Side chains at the interface: a nanobody and an MmcQ/YjbR family protein

The starting design is a nanobody of 122 residues for which modelling finds no reliable placement on its target, a bacterial MmcQ/YjbR family DNA-binding protein. Every structure and outcome here reflects a computer prediction of the interface rather than an experiment.

Target sequence: MATRKLSLATIRRTVSALPGVEEGTSYGTPAWRYKGKLLARLHQDGRSVVLKVGNETRDHLLQAGSDTFFITDHYVSYPMVLARVDRLSAVDLKKLLLRAIETTQR

Starting nanobody: QVQLQESGGGLVQAGGSLRLSCAASGNLSGIGLMGWYRQAPGKEREFVAGIYGDDDTFYADSVKGRFTISRDNAKNTVYLQMNSLKPEDTAVYYCAVYLPISPRTGSYKPYWGQGTQVTVSS

Modelled complex:
Amino acid sequence: MATRKLSLATIRRTVSALPGVEEGTSYGTPAWRYKGKLLARLHQDGRSVVLKVGNETRDHLLQAGSDTFFITDHYVSYPMVLARVDRLSAVDLKKLLLRAIETTQR
Amino acid sequence: QVQLQESGGGLVQAGGSLRLSCAASGNLSGIGLMGWYRQAPGKEREFVAGIYGDDDTFYADSVKGRFTISRDNAKNTVYLQMNSLKPEDTAVYYCAVYLPISPRTGSYKPYWGQGTQVTVSS
Repeated sequence: MATRKLSLATIRRTVSALPGVEEGTSYGTPAWRYKGKLLARLHQDGRSVVLKVGNETRDHLLQAGSDTFFITDHYVSYPMVLARVDRLSAVDLKKLLLRAIETTQR
Repeated sequence: QVQLQESGGGLVQAGGSLRLSCAASGNLSGIGLMGWYRQAPGKEREFVAGIYGDDDTFYADSVKGRFTISRDNAKNTVYLQMNSLKPEDTAVYYCAVYLPISPRTGSYKPYWGQGTQVTVSS
């Protein structure tokens, strides 16, 4: 099944399985935080999620050549990557958020 | 070259309902988030409701359960159904659409309508 887009409902279900993650807002869009620190938010483009995965993970994802992950000029100096909701699976979203939580604890 | 036209504001008693409309026209290539903001006298403009993509909606806590945002995708029109209105909802309501500044950067900027007054009397 090619085109199942991550919906806000699916993102919320995925996040609810991650203990200690709270929903709020960032720049007027839904955002998710762990111990007060941003993990993810919806991007104003209406089709991407912003993931705070750290510089090393971001660079690895961008180098992998997938059309799923990208960066814009605004985010070059931040430890974040953008992911297209029509290409990112809920399983991969969960994996990346768990890694971001682990990195944040260190 | 983007034009936003709000309508549907007015005076209503507490507990009443209003429906706001916002029609977007002009060059809407790459249109992103659409939503509603409001500004009461002496306060900063605040987020009210947004629609992400075609049908994912989200709301400020102060309006959840009372307001419903919807979109007519064919007409690039967004609506705000406001029920159970309270005097605290009194504000100028602004429609916003996000459009890309440049395809190369992926940055977006909001475009604003002129606003429509909503006044809720007790």

Residues are numbered sequentially along each chain, not by an antibody scheme. Swaps are always in the binder, and each variant is built on, and compared with, the running best.

1. Tyr98Thr + Gly106Glu leaves the nanobody a weaker predicted binder. Both swaps lie in CDR3: one removes an aromatic ring, and the other replaces flexible glycine with an acid. The binder's position is uncertain before and after, so no contact explains the loss.

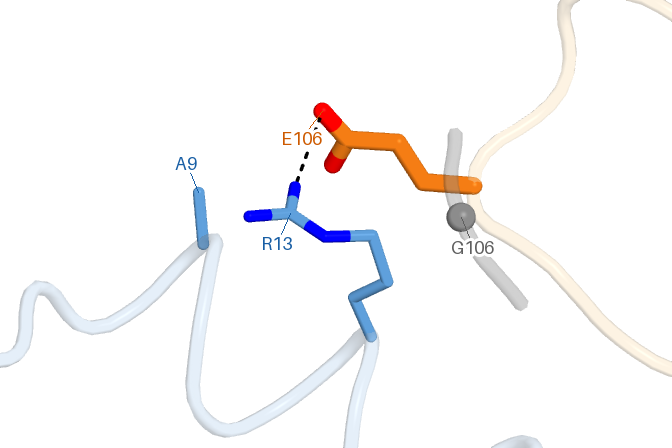
Gly106Glu near target Ala9 and Arg13, with the old binder laid onto the new pose; in close-ups the old side chain is gray, the new one orange and the target blue. Dashes in these pictures mark polar contacts in a single prediction; some don't hold up in repeat predictions, and the text doesn't count them.

2. With Asp56Ile, the modelled hold on the target is looser. This CDR2 swap trades a negative charge for a branched hydrocarbon, but the binder still finds no dependable orientation. Hydrophobicity alone is evidently not enough here.

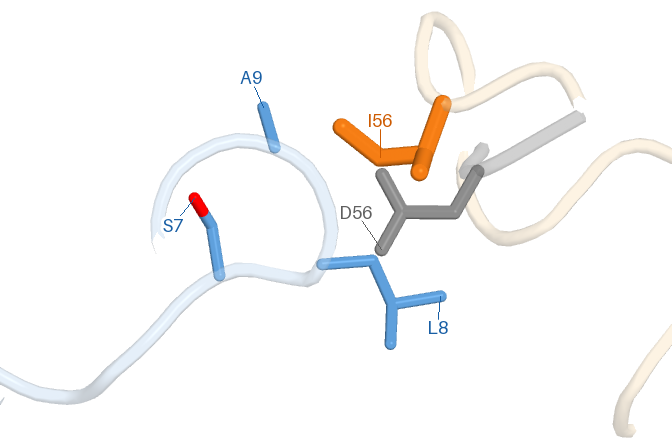
Asp56Ile with target Ser7, Leu8 and Ala9.

3. Should Gly32Lys be adopted, the target is expected to be held more weakly. Lysine adds length and positive charge to CDR1 and restricts its backbone. Without a settled complex, we cannot tell which matters.

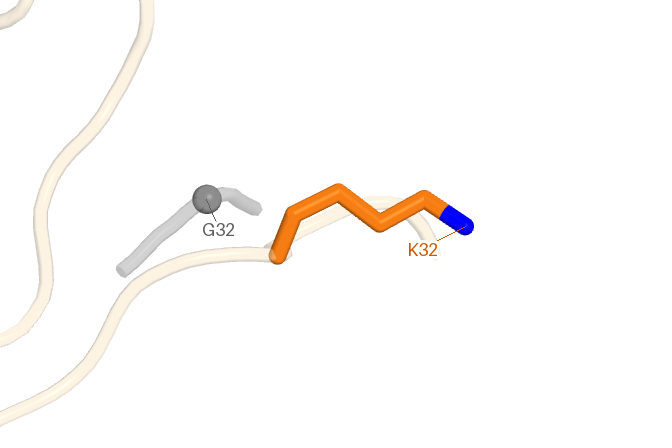
Gly32Lys, with the old binder laid onto the new pose and no target residue close enough to draw.

4. Phe58Asp makes for a weaker binder in the prediction. An aromatic ring in CDR2 gives way to a small acid, which is costly to bury, though neither version has contacts we can trust.

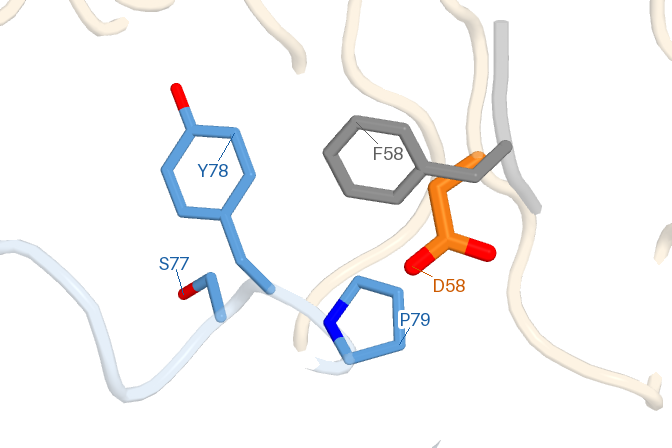
Phe58Asp near target Ser77, Tyr78 and Pro79, with the old binder laid onto the new pose.

5. The change is Leu33Arg + Tyr52His, and the computed hold loosens. CDR1 gains a charge while CDR2 gets a smaller, more polar ring. The placement stays unresolved, and the two effects cannot be separated.

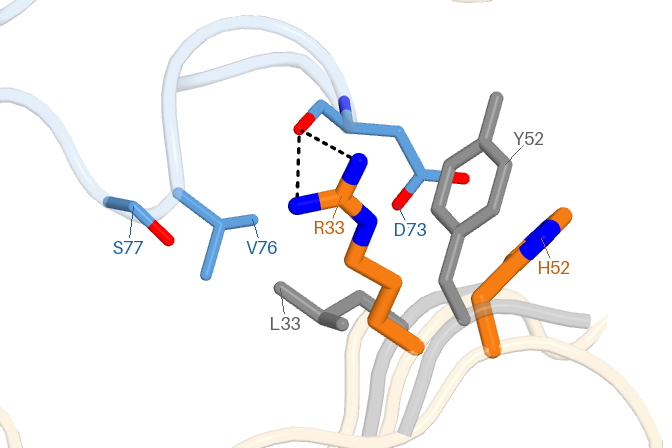
Leu33Arg + Tyr52His near target Asp73, Val76 and Ser77, with the old binder laid onto the new pose.

6. If Phe58Thr + Tyr108Met is adopted, the target is predicted to be held about equally tightly. CDR2 and CDR3 each lose a ring. A tie between two poorly placed binders says little about either position, and the start remains the running best.

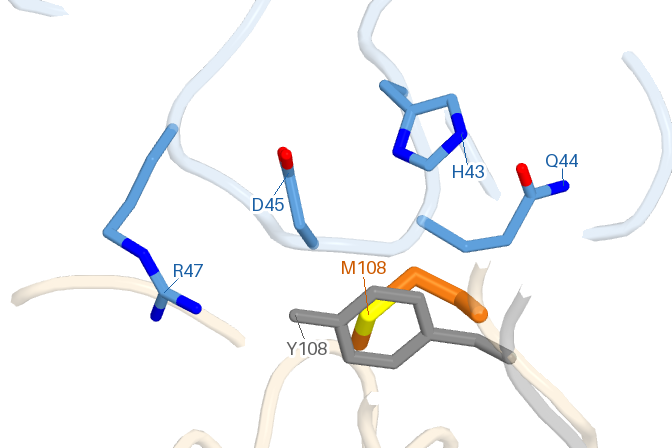
Tyr108Met with target His43, Gln44, Asp45 and Arg47.

7. Tyr52His alone leaves a weaker predicted binder. This isolates one swap from variant 5 and suggests that CDR2 prefers the larger ring of tyrosine, although there is no reliable interface to show why.

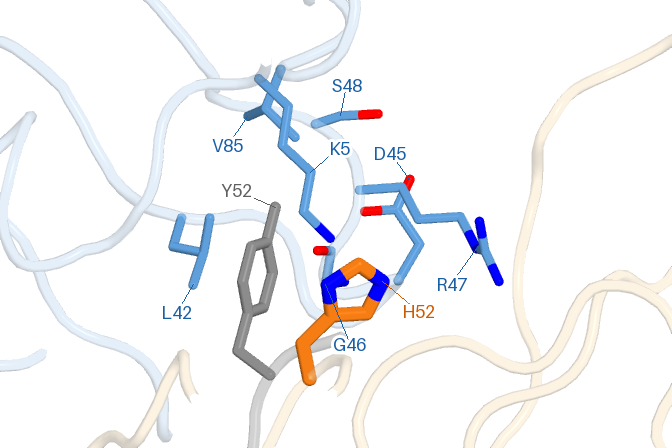
Tyr52His with target Leu42, Asp45, Gly46, Arg47 and neighbours.

8. Under Asp54Asn + Phe58Met, the modelled grip is looser. CDR2 loses a charge and exchanges a rigid ring for a flexible chain. The binding geometry is still undefined, leaving the decline unexplained.

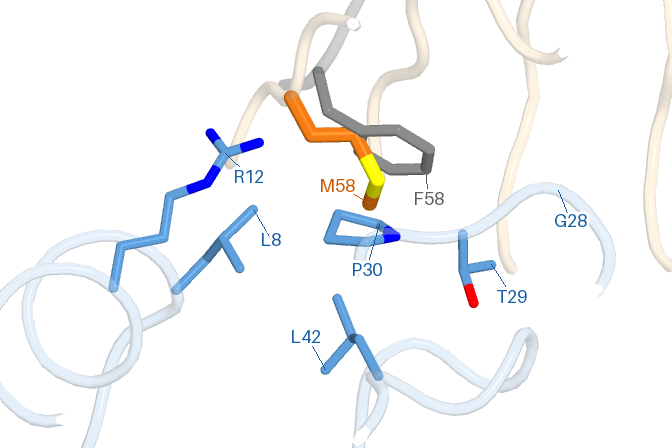
Phe58Met with target Leu8, Arg12, Gly28, Thr29, Pro30 and Leu42.

9. Should Asp56Phe be adopted, the target is expected to be held far more tightly. The binder now settles into a definite position, with its new CDR2 ring against the target's helical residues Leu8, Ala9 and Arg12 and strand residue Leu42. This patch is largely nonpolar, and even arginine offers a hydrocarbon stem. Since isoleucine did not help, the breadth and flatness of the ring probably matter. This becomes the running best.

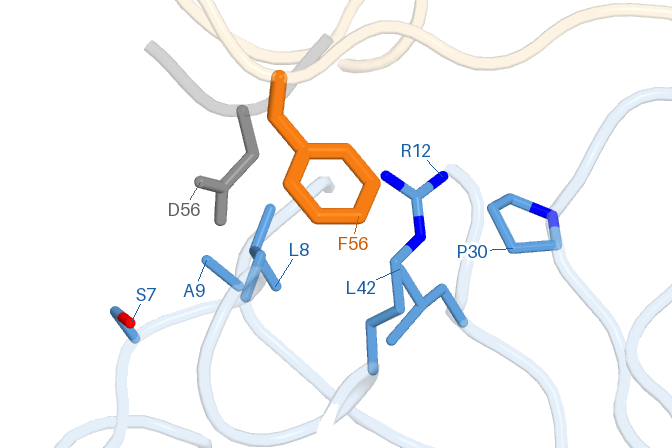
Asp56Phe with target Ser7, Leu8, Ala9, Arg12, Pro30 and Leu42.

10. Gly30Arg + Phe56Asn leaves the binder weaker by prediction. In CDR1, Gly30 grazes target Arg47, whereas Arg30 makes no lasting contact. Asn56 still touches target Leu8 and hydrogen-bonds to Arg12, but gives up Ala9 and Leu42. Binder Tyr108 also loses target Gln44. A hydrogen bond seems a poor trade for the ring, though the added arginine may share the blame.

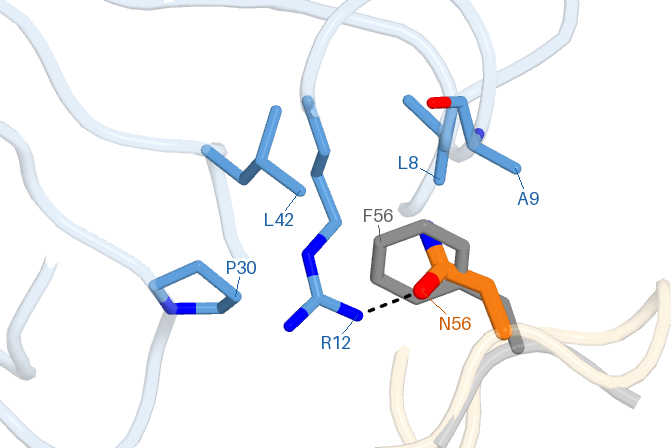
Phe56Asn with target Leu8, Ala9, Arg12, Pro30 and Leu42.

11. With Leu33Gln + Gly106Ala, the computed hold is tighter. In CDR1, Gln33 keeps leucine's contact with target Gln44 and the hydrogen bond between their backbones. Its amide adds a bond that leucine's side chain cannot make, to the backbone of target Gly28. In CDR3, Gly106 only brushes target His43 and Thr72, while Ala106 rests against Phe70, a suitable partner for a methyl group. Either swap could supply the gain, and both are carried forward.

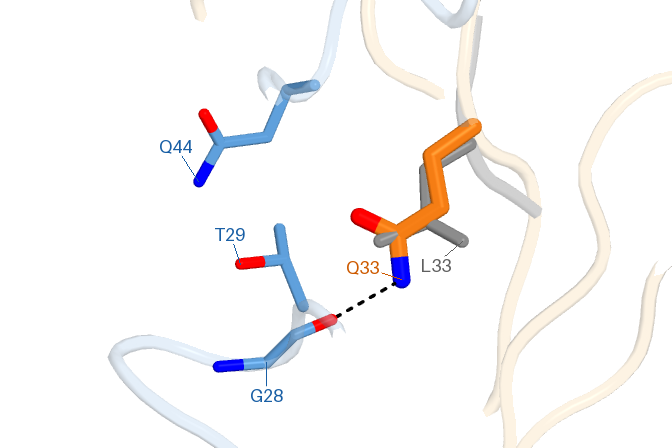
Leu33Gln with target Gly28, Thr29 and Gln44.

12. Adopting Pro100Val should, by prediction, hold the target more tightly. In CDR3, Pro100 has no persistent partner, but Val100 lies against target Asp45, and the backbones of binder Pro103 and Arg104 gain hydrogen bonds to target Arg84. There are costs: binder Tyr52 leaves target Gln44, and Tyr108 loses its contact with Asp45 and its hydrogen bond to Arg47. Removing proline's constraint may let the loop seat itself better. Val100 joins the running best.

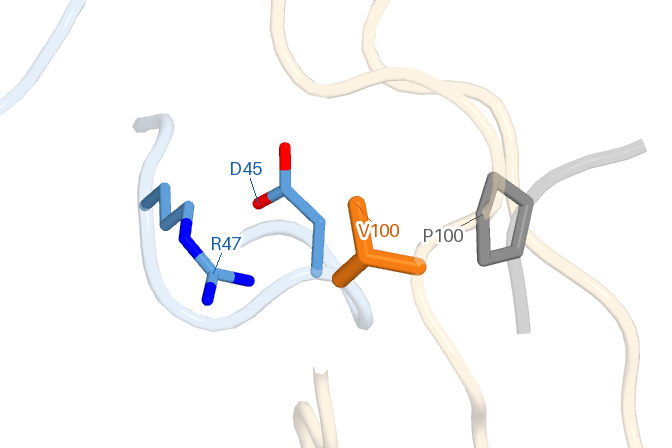
Pro100Val with target Asp45 and Arg47.

13. Phe58Val leaves a much weaker predicted binder. The CDR2 ring spans target Gly28, Thr29 and Pro30, whereas valine reaches only Pro30. Binder Tyr52 regains target Gln44, but Gln33 no longer lies against it. Glycine and proline offer good surfaces for a flat ring, and valine is probably too short to cover them. The tie with threonine in variant 6 came before there was a defined interface to lose.

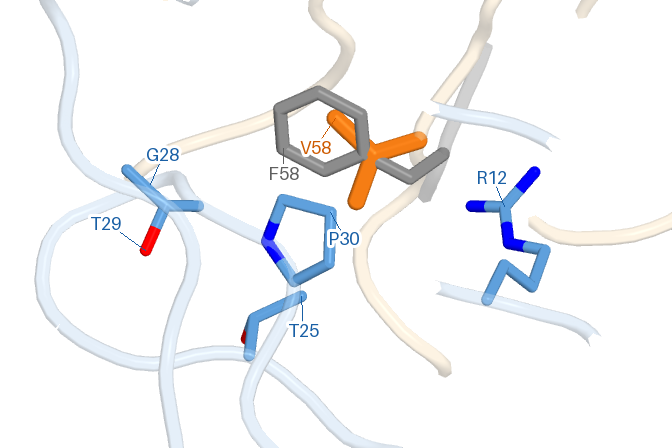
Phe58Val with target Arg12, Thr25, Gly28, Thr29 and Pro30.

14. The change is Ile31Val + Pro103Thr, and the modelled hold is about the same. Either residue at CDR1 position 31 just skims target Arg47. In CDR3, Thr103 keeps proline's hydrogen bond to target Arg84, plausibly because that bond uses the binder's backbone. Neither swap is kept.

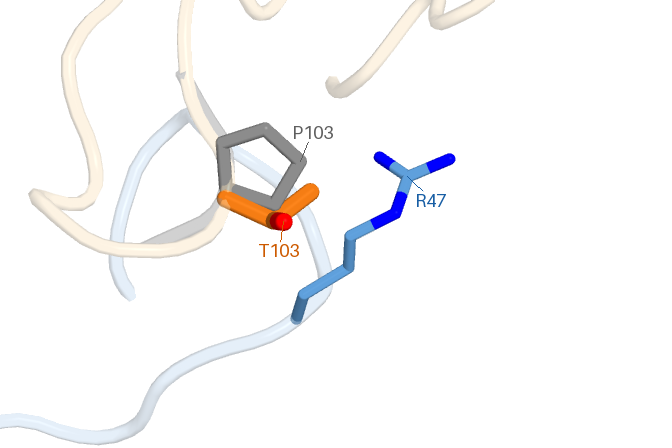
Pro103Thr with target Arg47.

15. Should Ile31Val + Leu99Ile be adopted, the target is expected to be held about as tightly as before. Position 31 loses its marginal touch on target Arg47, and CDR3 position 99 has no regular partner with either side chain. These conservative swaps at the fringe are not carried forward.

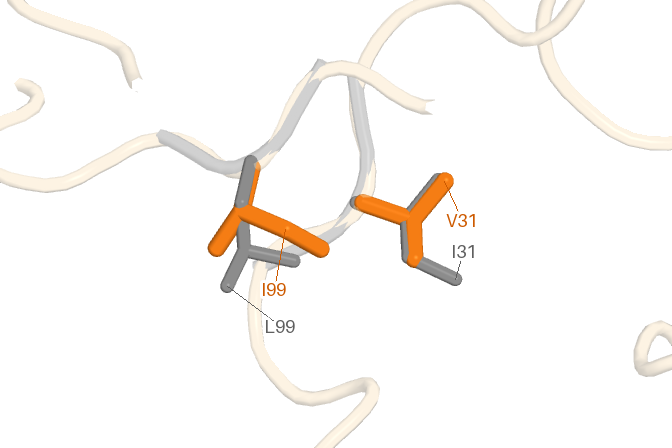
Ile31Val + Leu99Ile, with no target residue close enough to draw.

16. Val100Pro + Tyr108Ser yields a weaker binder in the prediction. In CDR3, the restored proline leaves target Asp45 and only grazes Arg47. Tyr108 lies against target His43 and Gln44, while the smaller serine meets Asp45 instead. Elsewhere, binder Phe47 loses target Thr25, and Pro103 loses its bond to Arg84. Binder Gly30 gains a backbone hydrogen bond to target Arg47 and Tyr52 regains Gln44, apparently too little to compensate. The result agrees with variant 12, but does not isolate the cost of serine.

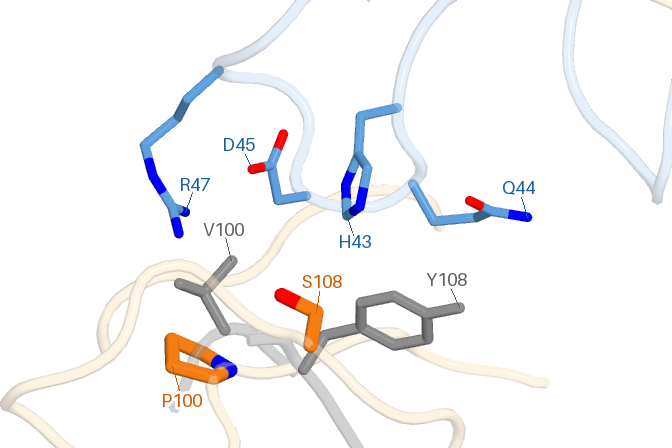
Val100Pro + Tyr108Ser with target His43, Gln44, Asp45 and Arg47.

17. With Asp55Gly, the computed hold is far looser. Neither residue has a sustained contact with the target, so contacts do not explain this. Glycine may make CDR2 too flexible right beside Phe56, but that is only an inference.

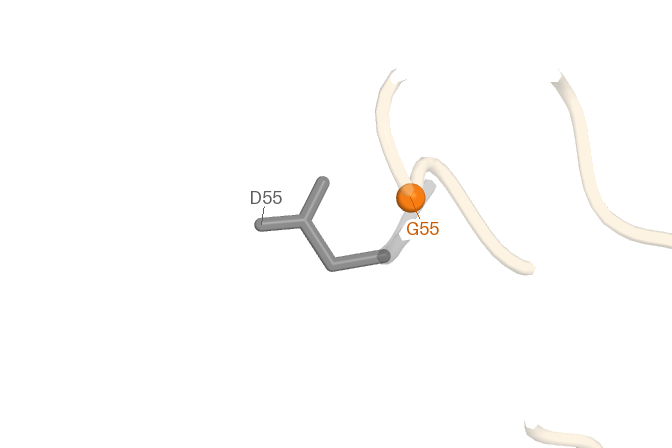
Asp55Gly, with no target residue close enough to draw.

The best design overall is variant 12, carrying Leu33Gln + Asp56Phe + Pro100Val + Gly106Ala. It is predicted to bind far better than the start, through a confidently modelled interface.

Final nanobody: QVQLQESGGGLVQAGGSLRLSCAASGNLSGIGQMGWYRQAPGKEREFVAGIYGDDFTFYADSVKGRFTISRDNAKNTVYLQMNSLKPEDTAVYYCAVYLVISPRTASYKPYWGQGTQVTVSS

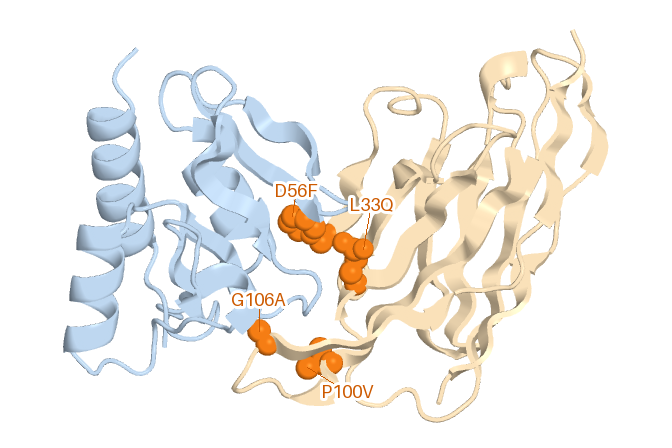
The whole final complex, with the target pale blue, the binder pale orange and side chains that differ from the start as orange spheres.

What does this target want? Above all, the predictions favor aromatic rings in CDR2. Phe56 covers the target's Leu8, Ala9, Arg12, Pro30 and Leu42, and Phe58 covers Gly28 through Pro30. Tyr52 meets target Leu8, Pro30, Leu42 and Gly46 and hydrogen-bonds to the His43 backbone. Framework Phe47 extends this aromatic surface to target Thr25 and Gly28.

Around that core, the favored design has an amide at position 33 to reach the target's Gly28 backbone, and a small nonpolar residue at 106 against target Phe70. Along the target loop from His43 to Asp45 it places Val100, Tyr98 and Tyr108. Its backbone supplies hydrogen bonds from position 33 to target Gln44, from 57 to Arg12, and from 103 and 104 to Arg84.

Positions 31, 99 and 103 appear to tolerate the modest swaps tried. The predictions argue against smaller or non-aromatic replacements for the CDR2 rings, against proline at 100, and against glycine at 55, where aspartate matters despite having no steady partner on the target.